# Side-chain substitutions in a nanobody against a carrier domain-containing protein

The target, a carrier domain-containing protein from the FCB group: MATGTWEKLRMLVSKQFSIHQRHIKPDTNIYADLGADELDILNLSIRVEETFNIHIPNEKLATLRGRAEGIVALIATLSCEQRPARTLGTLNSQGK

The starting nanobody (VHH): DVQLVESGGGSVQAGGSLRLSCAASGRISSFSVMAWFRQAPGKEREFVVAIYLSRGKTSYADSVKGRFTISVDNAKDTVYLQMNSLKPEDTAVYYCAAARSRVVSRSAFRYWGLGTQVTVSS

Predicted complex (target, then binder):
């Protein structure tokens, strides 16, 4: 689990639900344990997209209803898949 | 002062379809979120679907997921709700709502239409 991603997610959840970060664990379920409704999930998805500079497809939003560690995994996957090419001005030339 | 006007309600047999429209009297781009809510007689108003307008991100109530689709026509400042595979329990007054706040709770919806009746008979 990426440590920087986890700490940022925990901060976002802490701010949105007004709880201390220490009470947010990898197995915390945003929906069941924090009482999130459908609008909370929408809000969290927007905050996550802004913070991590990613796009969460609508079909992946159900992941935000699950355990925090699953959300971290989603963020890590999307961040890797969606890395902007323009931020990699040091790319080595490949054959051709 | 933006007003929201719903239309497209009516009566339909179970399994049928309806398309609701919510026309805004001003630019919907001034809102962060638009949503549909519904209220059956004697019940609390319940969330149906919301869309975050700048990114097209949607959140559906579980009871309508896969059957209802929200869409937006920015040129017409209109939001639609396509309702397929209708069931008697979908019978309600449907309200269009909008919020300007980027952080959206039920209380953040300060713009409401007067509603349109949907009746689904078995």
């Amino acid at each position: 689990m990426a440590t920087g991603t986890w700490e940022k997610l925990r901060m976002l959840v802490s701010k949105q639900f007004s709880i201390h970060q220490r009470h947010i664990k990898p197995d915390t379920n945003i929906y069941a344990d924090l009482g999130a409704d459908e609008l909370d999930i929408l809000n969290l998805s927007i905050r996550v997209e802004e913070t991590f500079n990613i796009h969460i497809p609508n079909e992946k939003l159900a992941t935000l209803r699950g355990r925090a560690e699953g959300i971290v995994a989603l963020i890590a996957t999307l961040s890797c898949e969606q890395r902007p090419a323009r931020t990699l001005g040091t790319l080595n030339s490949q054959g051709k | 002062d933006v007003q929201l006007v719903e239309s497209g309600g009516g009566s339909v047999q179970a399994g049928g379809s309806l398309r609701l429209s919510c026309a805004a009297s001003g630019r919907i781009s001034s809102f962060s979120v638009m949503a549909w809510f519904r209220q059956a007689p004697g019940k609390e108003r319940e969330f149906v679907v919301a869309i975050y307008l700048s990114r097209g991100k949607t959140s559906y109530a579980d009871s309508v997921k896969g059957r209802f689709t929200i869409s937006v026509d920015n040129a017409k400042d209109t939001v639609y709700l396509q309702m397929n595979s209708l069931k008697p329990e979908d019978t309600a007054v449907y309200y269009c709502a909008a919020a300007r706040s980027r952080v959206v709770s039920r209380s953040a919806f300060r713009y409401w239409g007067l509603g349109t009746q949907v009746t689904v008979s078995s």

Every structure and outcome here is a prediction, and none rests on a binding measurement. Residues are numbered sequentially along each chain, without an antibody numbering scheme.

The site is mostly helical. It combines the target's nonpolar Leu39, Ile41, Leu42 and Ile46 with acidic Glu38, Glu49 and Glu50, polar Asn43 and Asn58, and basic Arg47 and Arg65. The nanobody meets it with CDR2, CDR3 and some framework residues. Substitutions are always in the nanobody, and each design is compared with the parent sequence, meaning the best so far.

## A50S and S105T

What follows from adding a hydroxyl at CDR2 position 50 and a methyl at CDR3 position 105?

Prediction: The design is far inferior by the score. Ala50 grazes the target's Leu39 and Leu42, and Ser105 grazes Leu39, but the variant has no reliable pose. A hydroxyl may sit poorly beside leucines, though either substitution could be responsible.

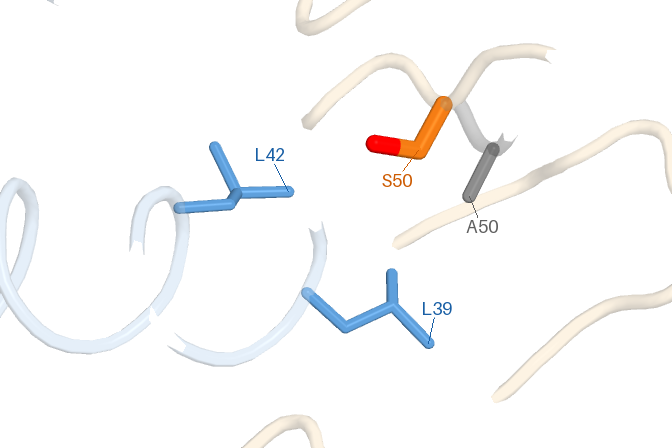
A50S near Leu39 and Leu42, with the old side chain gray, the new one orange and target residues blue. In every panel, a dashed line is a polar contact in that particular model; the discussion ignores those that don't recur across predictions.

## R55Y and F109W

How do larger aromatic groups fare in CDR2 and CDR3?

Prediction: By the score, this pair is greatly inferior. Arg55 forms a salt bridge with the target's Glu49, and Phe109 rests on Leu39. The variant cannot be placed with confidence, so lost charge and added bulk both remain possible causes.

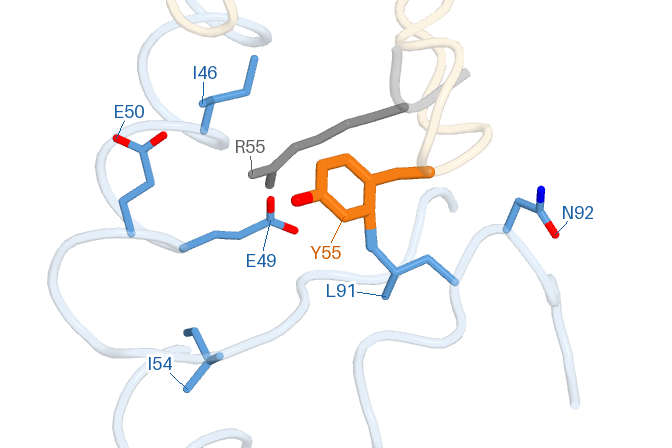
R55Y with target Ile46, Glu49 and Glu50.

## R55F and T58G

What if CDR2 takes phenylalanine at 55 and glycine at 58?

Prediction: The result is much inferior by the score. No dependable pose emerges. Phenylalanine cannot reproduce Arg55's salt bridge, and glycine may loosen the backbone through which Thr58 hydrogen-bonds to the target's Asn58.

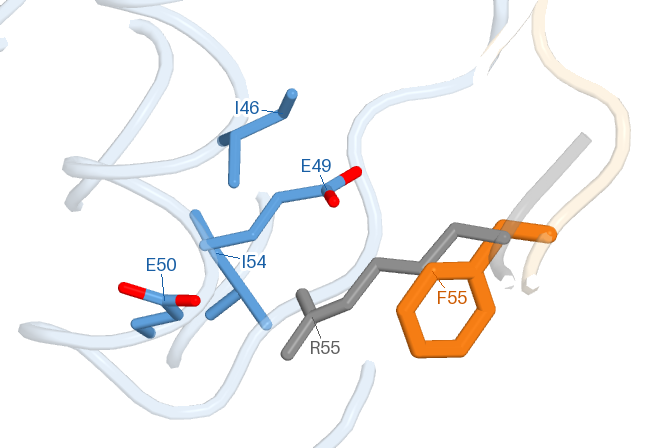
R55F laid onto the earlier design's pose, with target Ile46, Glu49 and Glu50.

## R102S and F109W

What happens when CDR3 trades an arginine for serine and enlarges a ring?

Prediction: The score marks this design as far inferior. In the parent sequence, Arg102 pairs with the target's Glu50 while lying near the like-charged Arg47. The variant's pose is uncertain. Both designs with Trp109 fare badly, but neither isolates it.

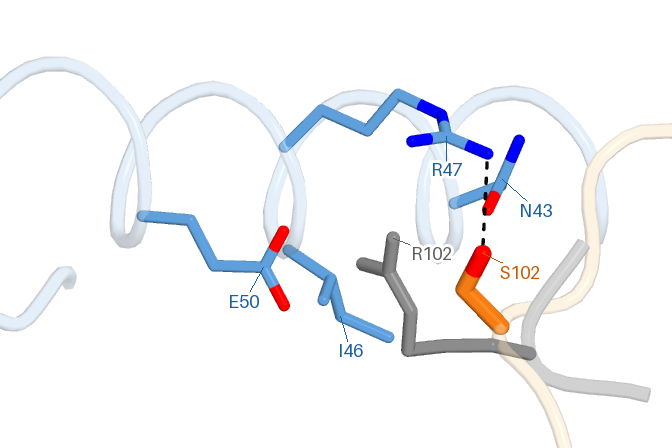
R102S with target Asn43, Ile46, Arg47 and Glu50.

## V104P

How does proline fare at CDR3 position 104?

Prediction: It is inferior by the score. Val104 lies against the target's Leu39 and makes a backbone hydrogen bond to Asn43. Proline lacks an amide hydrogen and restricts the loop, which may explain why no convincing pose appears.

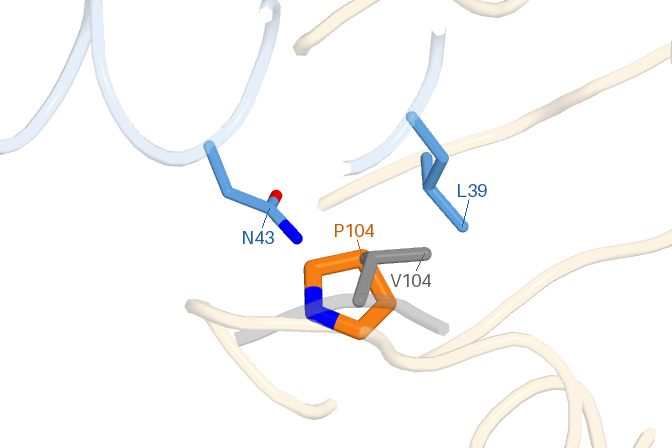
V104P with target Leu39 and Asn43.

## G56I

What does a branched side chain do at CDR2 position 56?

Prediction: Isoleucine is inferior to glycine by the score. Gly56 hydrogen-bonds through its backbone to the target's Asn58, while the variant's placement is unresolved. The loop may need a backbone shape that glycine adopts more easily.

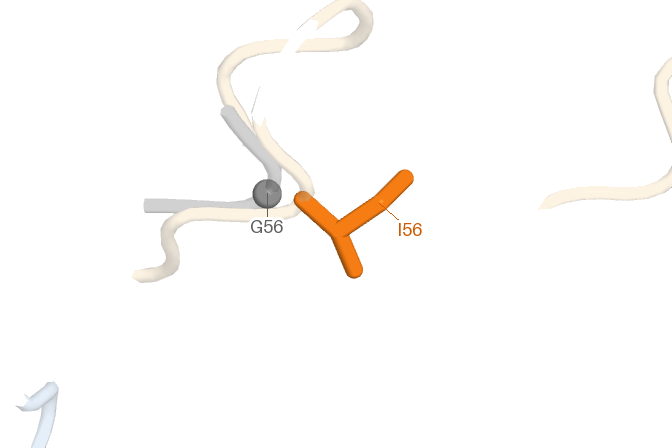
G56I, with no target residue close enough to be drawn.

## Y52I and V103R

What comes of isoleucine in CDR2 together with another arginine in CDR3?

Prediction: This design is far superior by the score and becomes the parent sequence. Tyr52 packs on the target's Ile46, whereas Ile52 reaches both Ile46 and Leu42. Val103 only brushes Asn43, and Arg103 brushes Gln16, Asn43 and Arg47.

Packing also appears elsewhere: the binder's Arg55 meets Ile46, Ser59 meets Leu42, and Val104 meets Asn43. A compact aliphatic side chain may let the nanobody settle closer to the helix, but the two substitutions are not tested separately.

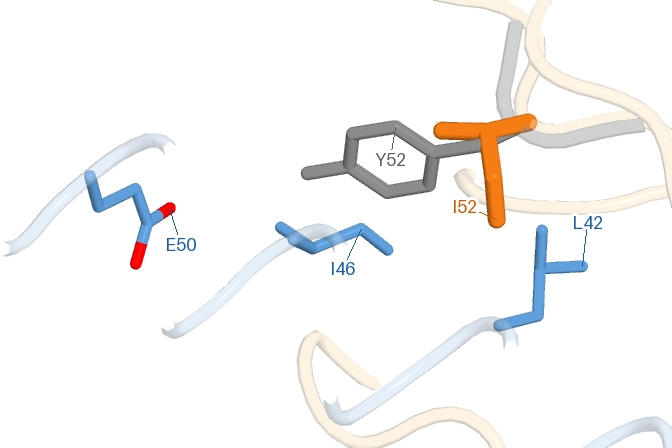
Y52I with target Leu42, Ile46 and Glu50.

## S105T

What does the extra methyl at CDR3 position 105 do alone?

Prediction: By the score, threonine is inferior. Both serine and threonine make only glancing contact with the target's Leu39, so the contacts do not explain the difference.

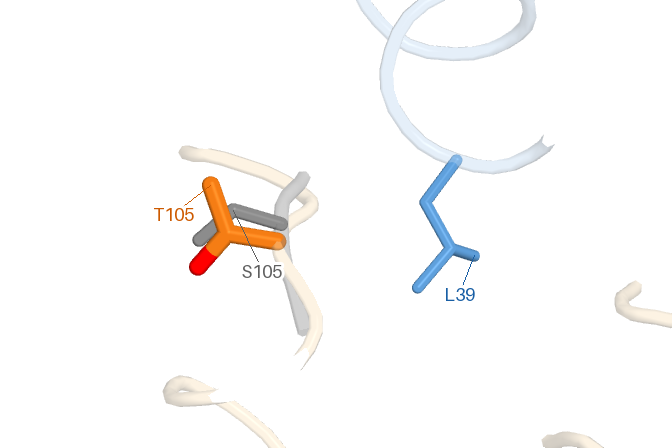
S105T beside target Leu39.

## R102D

What is the effect of reversing the charge at CDR3 position 102?

Prediction: The reversal is inferior by the score. Arg102's salt bridge to the target's Glu50 disappears, and Asp102 merely skims Asn43 and Arg47. A negative charge near Glu50 may be unfavorable, and no pairing with Arg47 compensates.

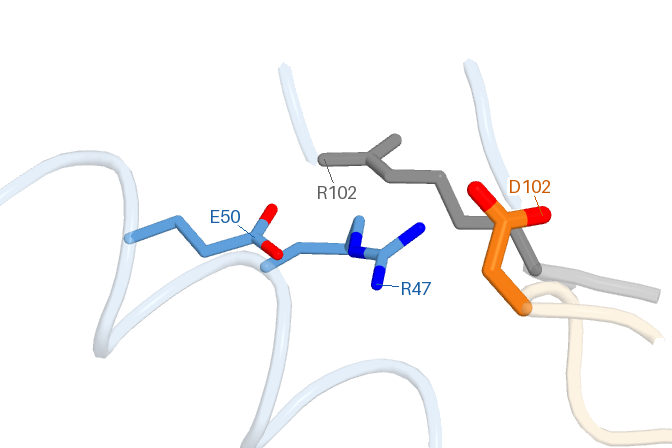
R102D with target Arg47 and Glu50.

## R55Y and S105Y

How does the design fare with a new tyrosine in each of CDR2 and CDR3?

Prediction: It is inferior by the score, and by a wide margin. Arg55 now packs on the target's Ile46 and bridges both Glu49 and Glu50, while Ser105 just reaches Leu39. The variant has no trustworthy pose. Lost salt bridges or crowding at 105 could each contribute.

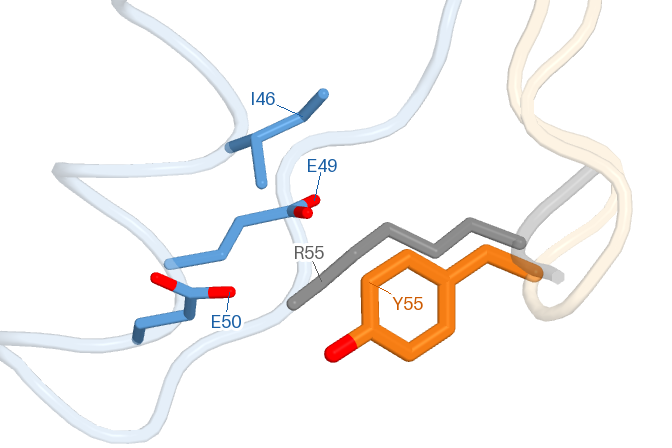
R55Y with target Ile46, Glu49 and Glu50.

## R102N

What does a neutral amide do at CDR3 position 102?

Prediction: The design is about level by the score, and the parent sequence stays. Like aspartate, Asn102 only skims the target's Asn43 and Arg47. Losing the Glu50 salt bridge may be offset by relief from repulsion with Arg47. This suggests that aspartate's penalty comes from its negative charge.

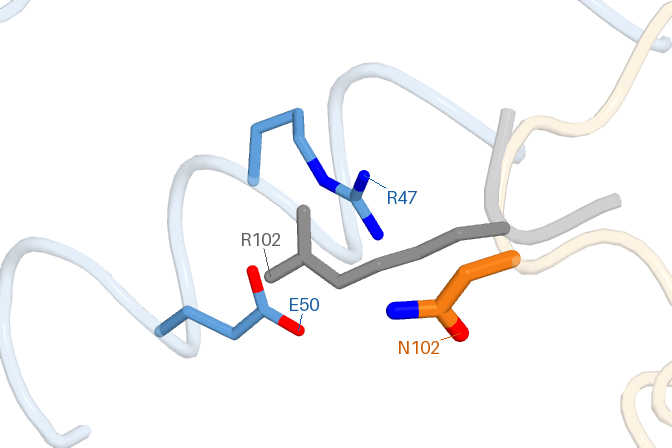
R102N with target Arg47 and Glu50.

## T58F

What happens when CDR2 position 58 carries an aromatic ring?

Prediction: Phenylalanine is superior by the score and joins the parent sequence. Thr58 hydrogen-bonds to the target's Asn58 through both backbone and side chain. Phe58 keeps the backbone bond and packs against Asn58. Covering that residue appears to be worth more than an exposed hydrogen bond, for which water competes.

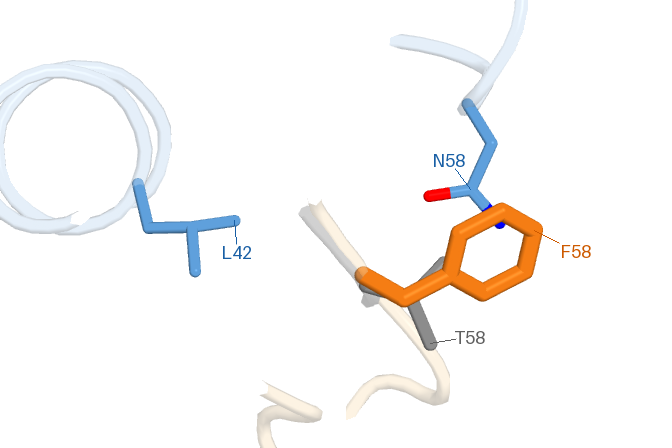
T58F with target Leu42 and Asn58.

## S59I

How does isoleucine compare with serine at CDR2 position 59?

Prediction: The score rates it superior, and it is carried forward. Ser59 packs only on the target's Leu42, while Ile59 spans Glu38, Ile41 and Leu42. The larger nonpolar side chain probably buries more of this hydrophobic patch.

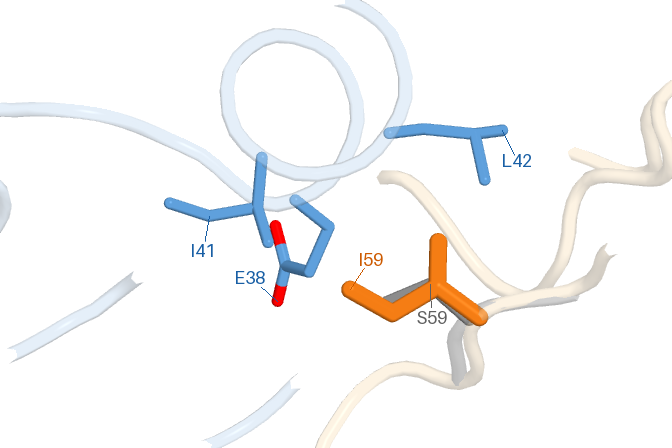
S59I with target Glu38, Ile41 and Leu42.

## F58T and S105T

What results from threonine at both 58 and 105?

Prediction: The pair is inferior by the score. Thr58 regains its side-chain hydrogen bond to the target's Asn58 but gives up the packing. Position 105 still grazes Leu39, which the binder's Arg106 now packs against. The result agrees with both earlier single comparisons.

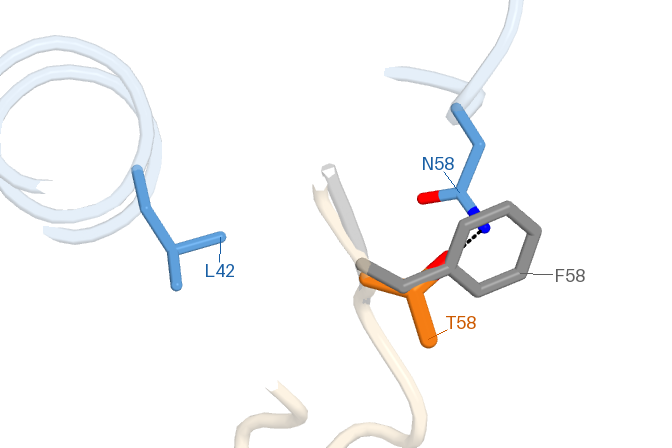
F58T with target Leu42 and Asn58.

## R102N and V104L

What if CDR3 combines asparagine at 102 with leucine at 104?

Prediction: By the score, the combination is inferior. Asn102 keeps the backbone hydrogen bond that Arg102 makes to the target's Arg47 but loses the Glu50 salt bridge. Leu104 retains valine's contacts with Asn43 while shifting from Leu39 to Leu42. Since R102N made little difference earlier, leucine is the likelier cause, though it is not tested alone.

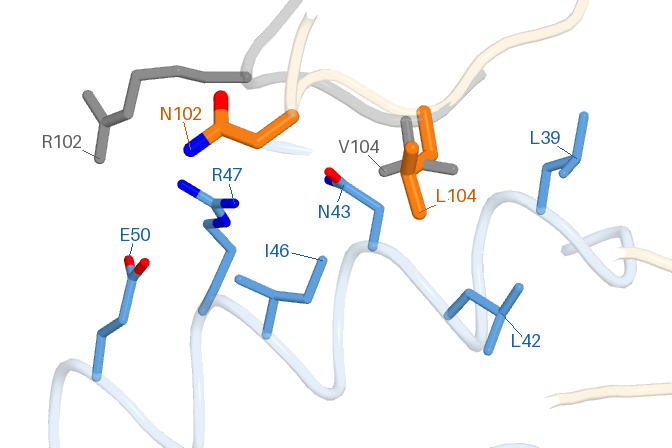
V104L and R102N with target Leu39, Leu42, Asn43, Arg47 and Glu50.

## I59H

How does a polar ring fare at CDR2 position 59?

Prediction: Histidine is far inferior by the score. It gains a hydrogen bond to the target's Glu38 and still packs on Glu38 and Leu42, but loses isoleucine's contact with Ile41. The binder's Arg102 also no longer lies close to Arg47. The new bond apparently cannot make up for a poorer nonpolar fit.

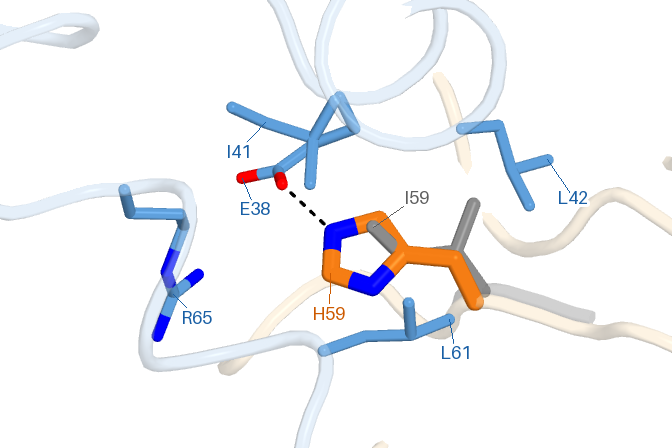
I59H with target Glu38, Ile41 and Leu42.

## A99M

What does a longer side chain do at CDR3 position 99?

Prediction: The score is essentially unchanged, so the parent sequence is kept. Neither alanine nor methionine contacts the target consistently. The binder's Arg102 loses both its Glu50 salt bridge and its proximity to Arg47, again suggesting that the two roughly cancel.

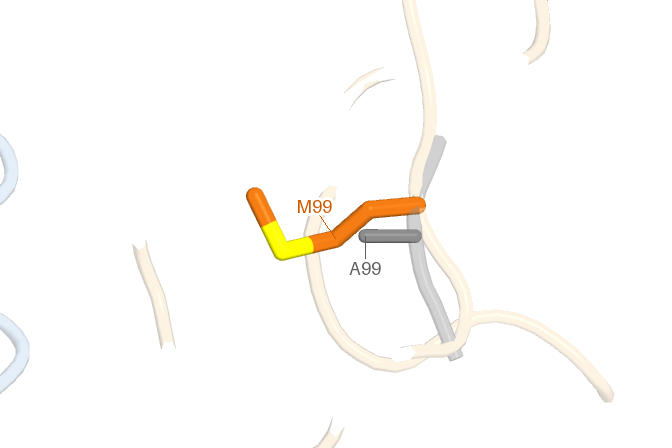
A99M, with no target residue close enough to be drawn.

## I59V and R102V

What follows from valine at both 59 in CDR2 and 102 in CDR3?

Prediction: This design is greatly inferior by the score. Val59 keeps the target's Glu38 and Leu42 but falls short of Ile41. Val102 loses the Glu50 salt bridge and the backbone bond to Arg47, only brushing Asn43 and Arg47. Either set of losses could matter.

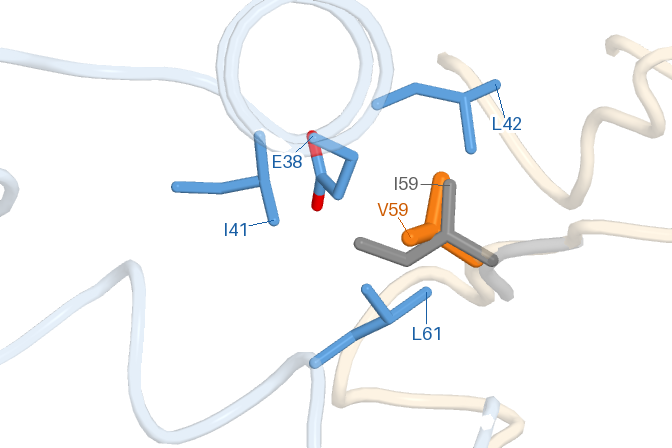
I59V with target Glu38, Ile41 and Leu42.

## R55K and F109N

How does lysine at CDR2 position 55 fare alongside asparagine at CDR3 position 109?

Prediction: The score places the design far below the parent sequence. The nanobody adopts a different pose. Lys55 bridges the target's Glu49 alone, without arginine's contacts to Glu50 and Ile46, and Asn109 has no stable contact to replace phenylalanine's packing on Leu39. Neither substitution can be singled out.

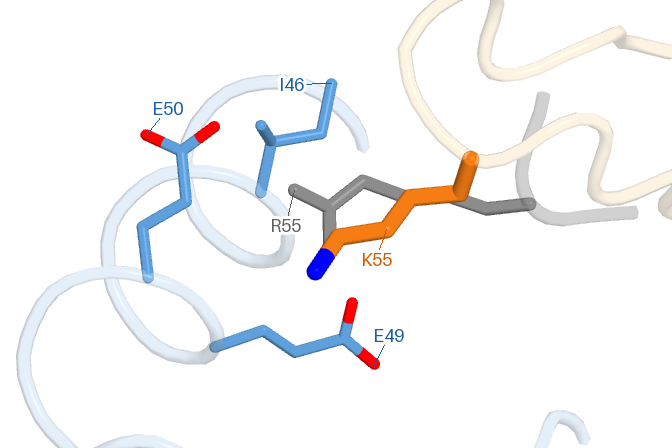
R55K with target Ile46, Glu49 and Glu50.

## The final design

The best design carries Y52I, T58F, S59I and V103R: DVQLVESGGGSVQAGGSLRLSCAASGRISSFSVMAWFRQAPGKEREFVVAIILSRGKFIYADSVKGRFTISVDNAKDTVYLQMNSLKPEDTAVYYCAAARSRRVSRSAFRYWGLGTQVTVSS

It is far superior to the starting nanobody by the score, and its interface is predicted with confidence.

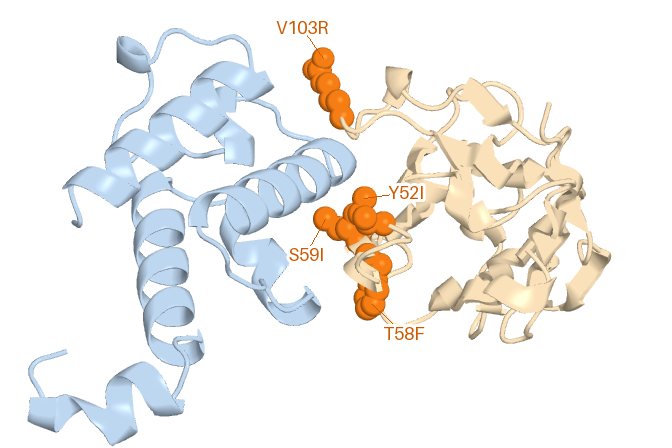
The final complex, with the target pale blue, the binder pale orange and side chains that differ from the start as orange spheres.

## What the predictions favor

The predictions favor nonpolar coverage of the target's helix from Glu38 to Ile46. The binder's Ile52 covers Leu42 and Ile46, and Ile59 is long enough to reach Ile41. Val104, Phe109 and framework Phe47 gather around Leu39.

Around this patch, they favor positive charge facing the target's Glu49 and Glu50, supplied by the binder's Arg55 and Lys57, while Asp62 pairs with the target's Arg65. Every replacement of Arg55 fares badly, although always with a second substitution. The target's Asn58 is best met by the backbones of Gly56 and Phe58, with the ring packed against it. Arg103 is retained, but its own contribution is unknown.

Position 102 accepts arginine or, as a lone substitution, asparagine. The predictions disfavor aspartate there, along with isoleucine at 56, histidine at 59, proline at 104 and threonine at 105.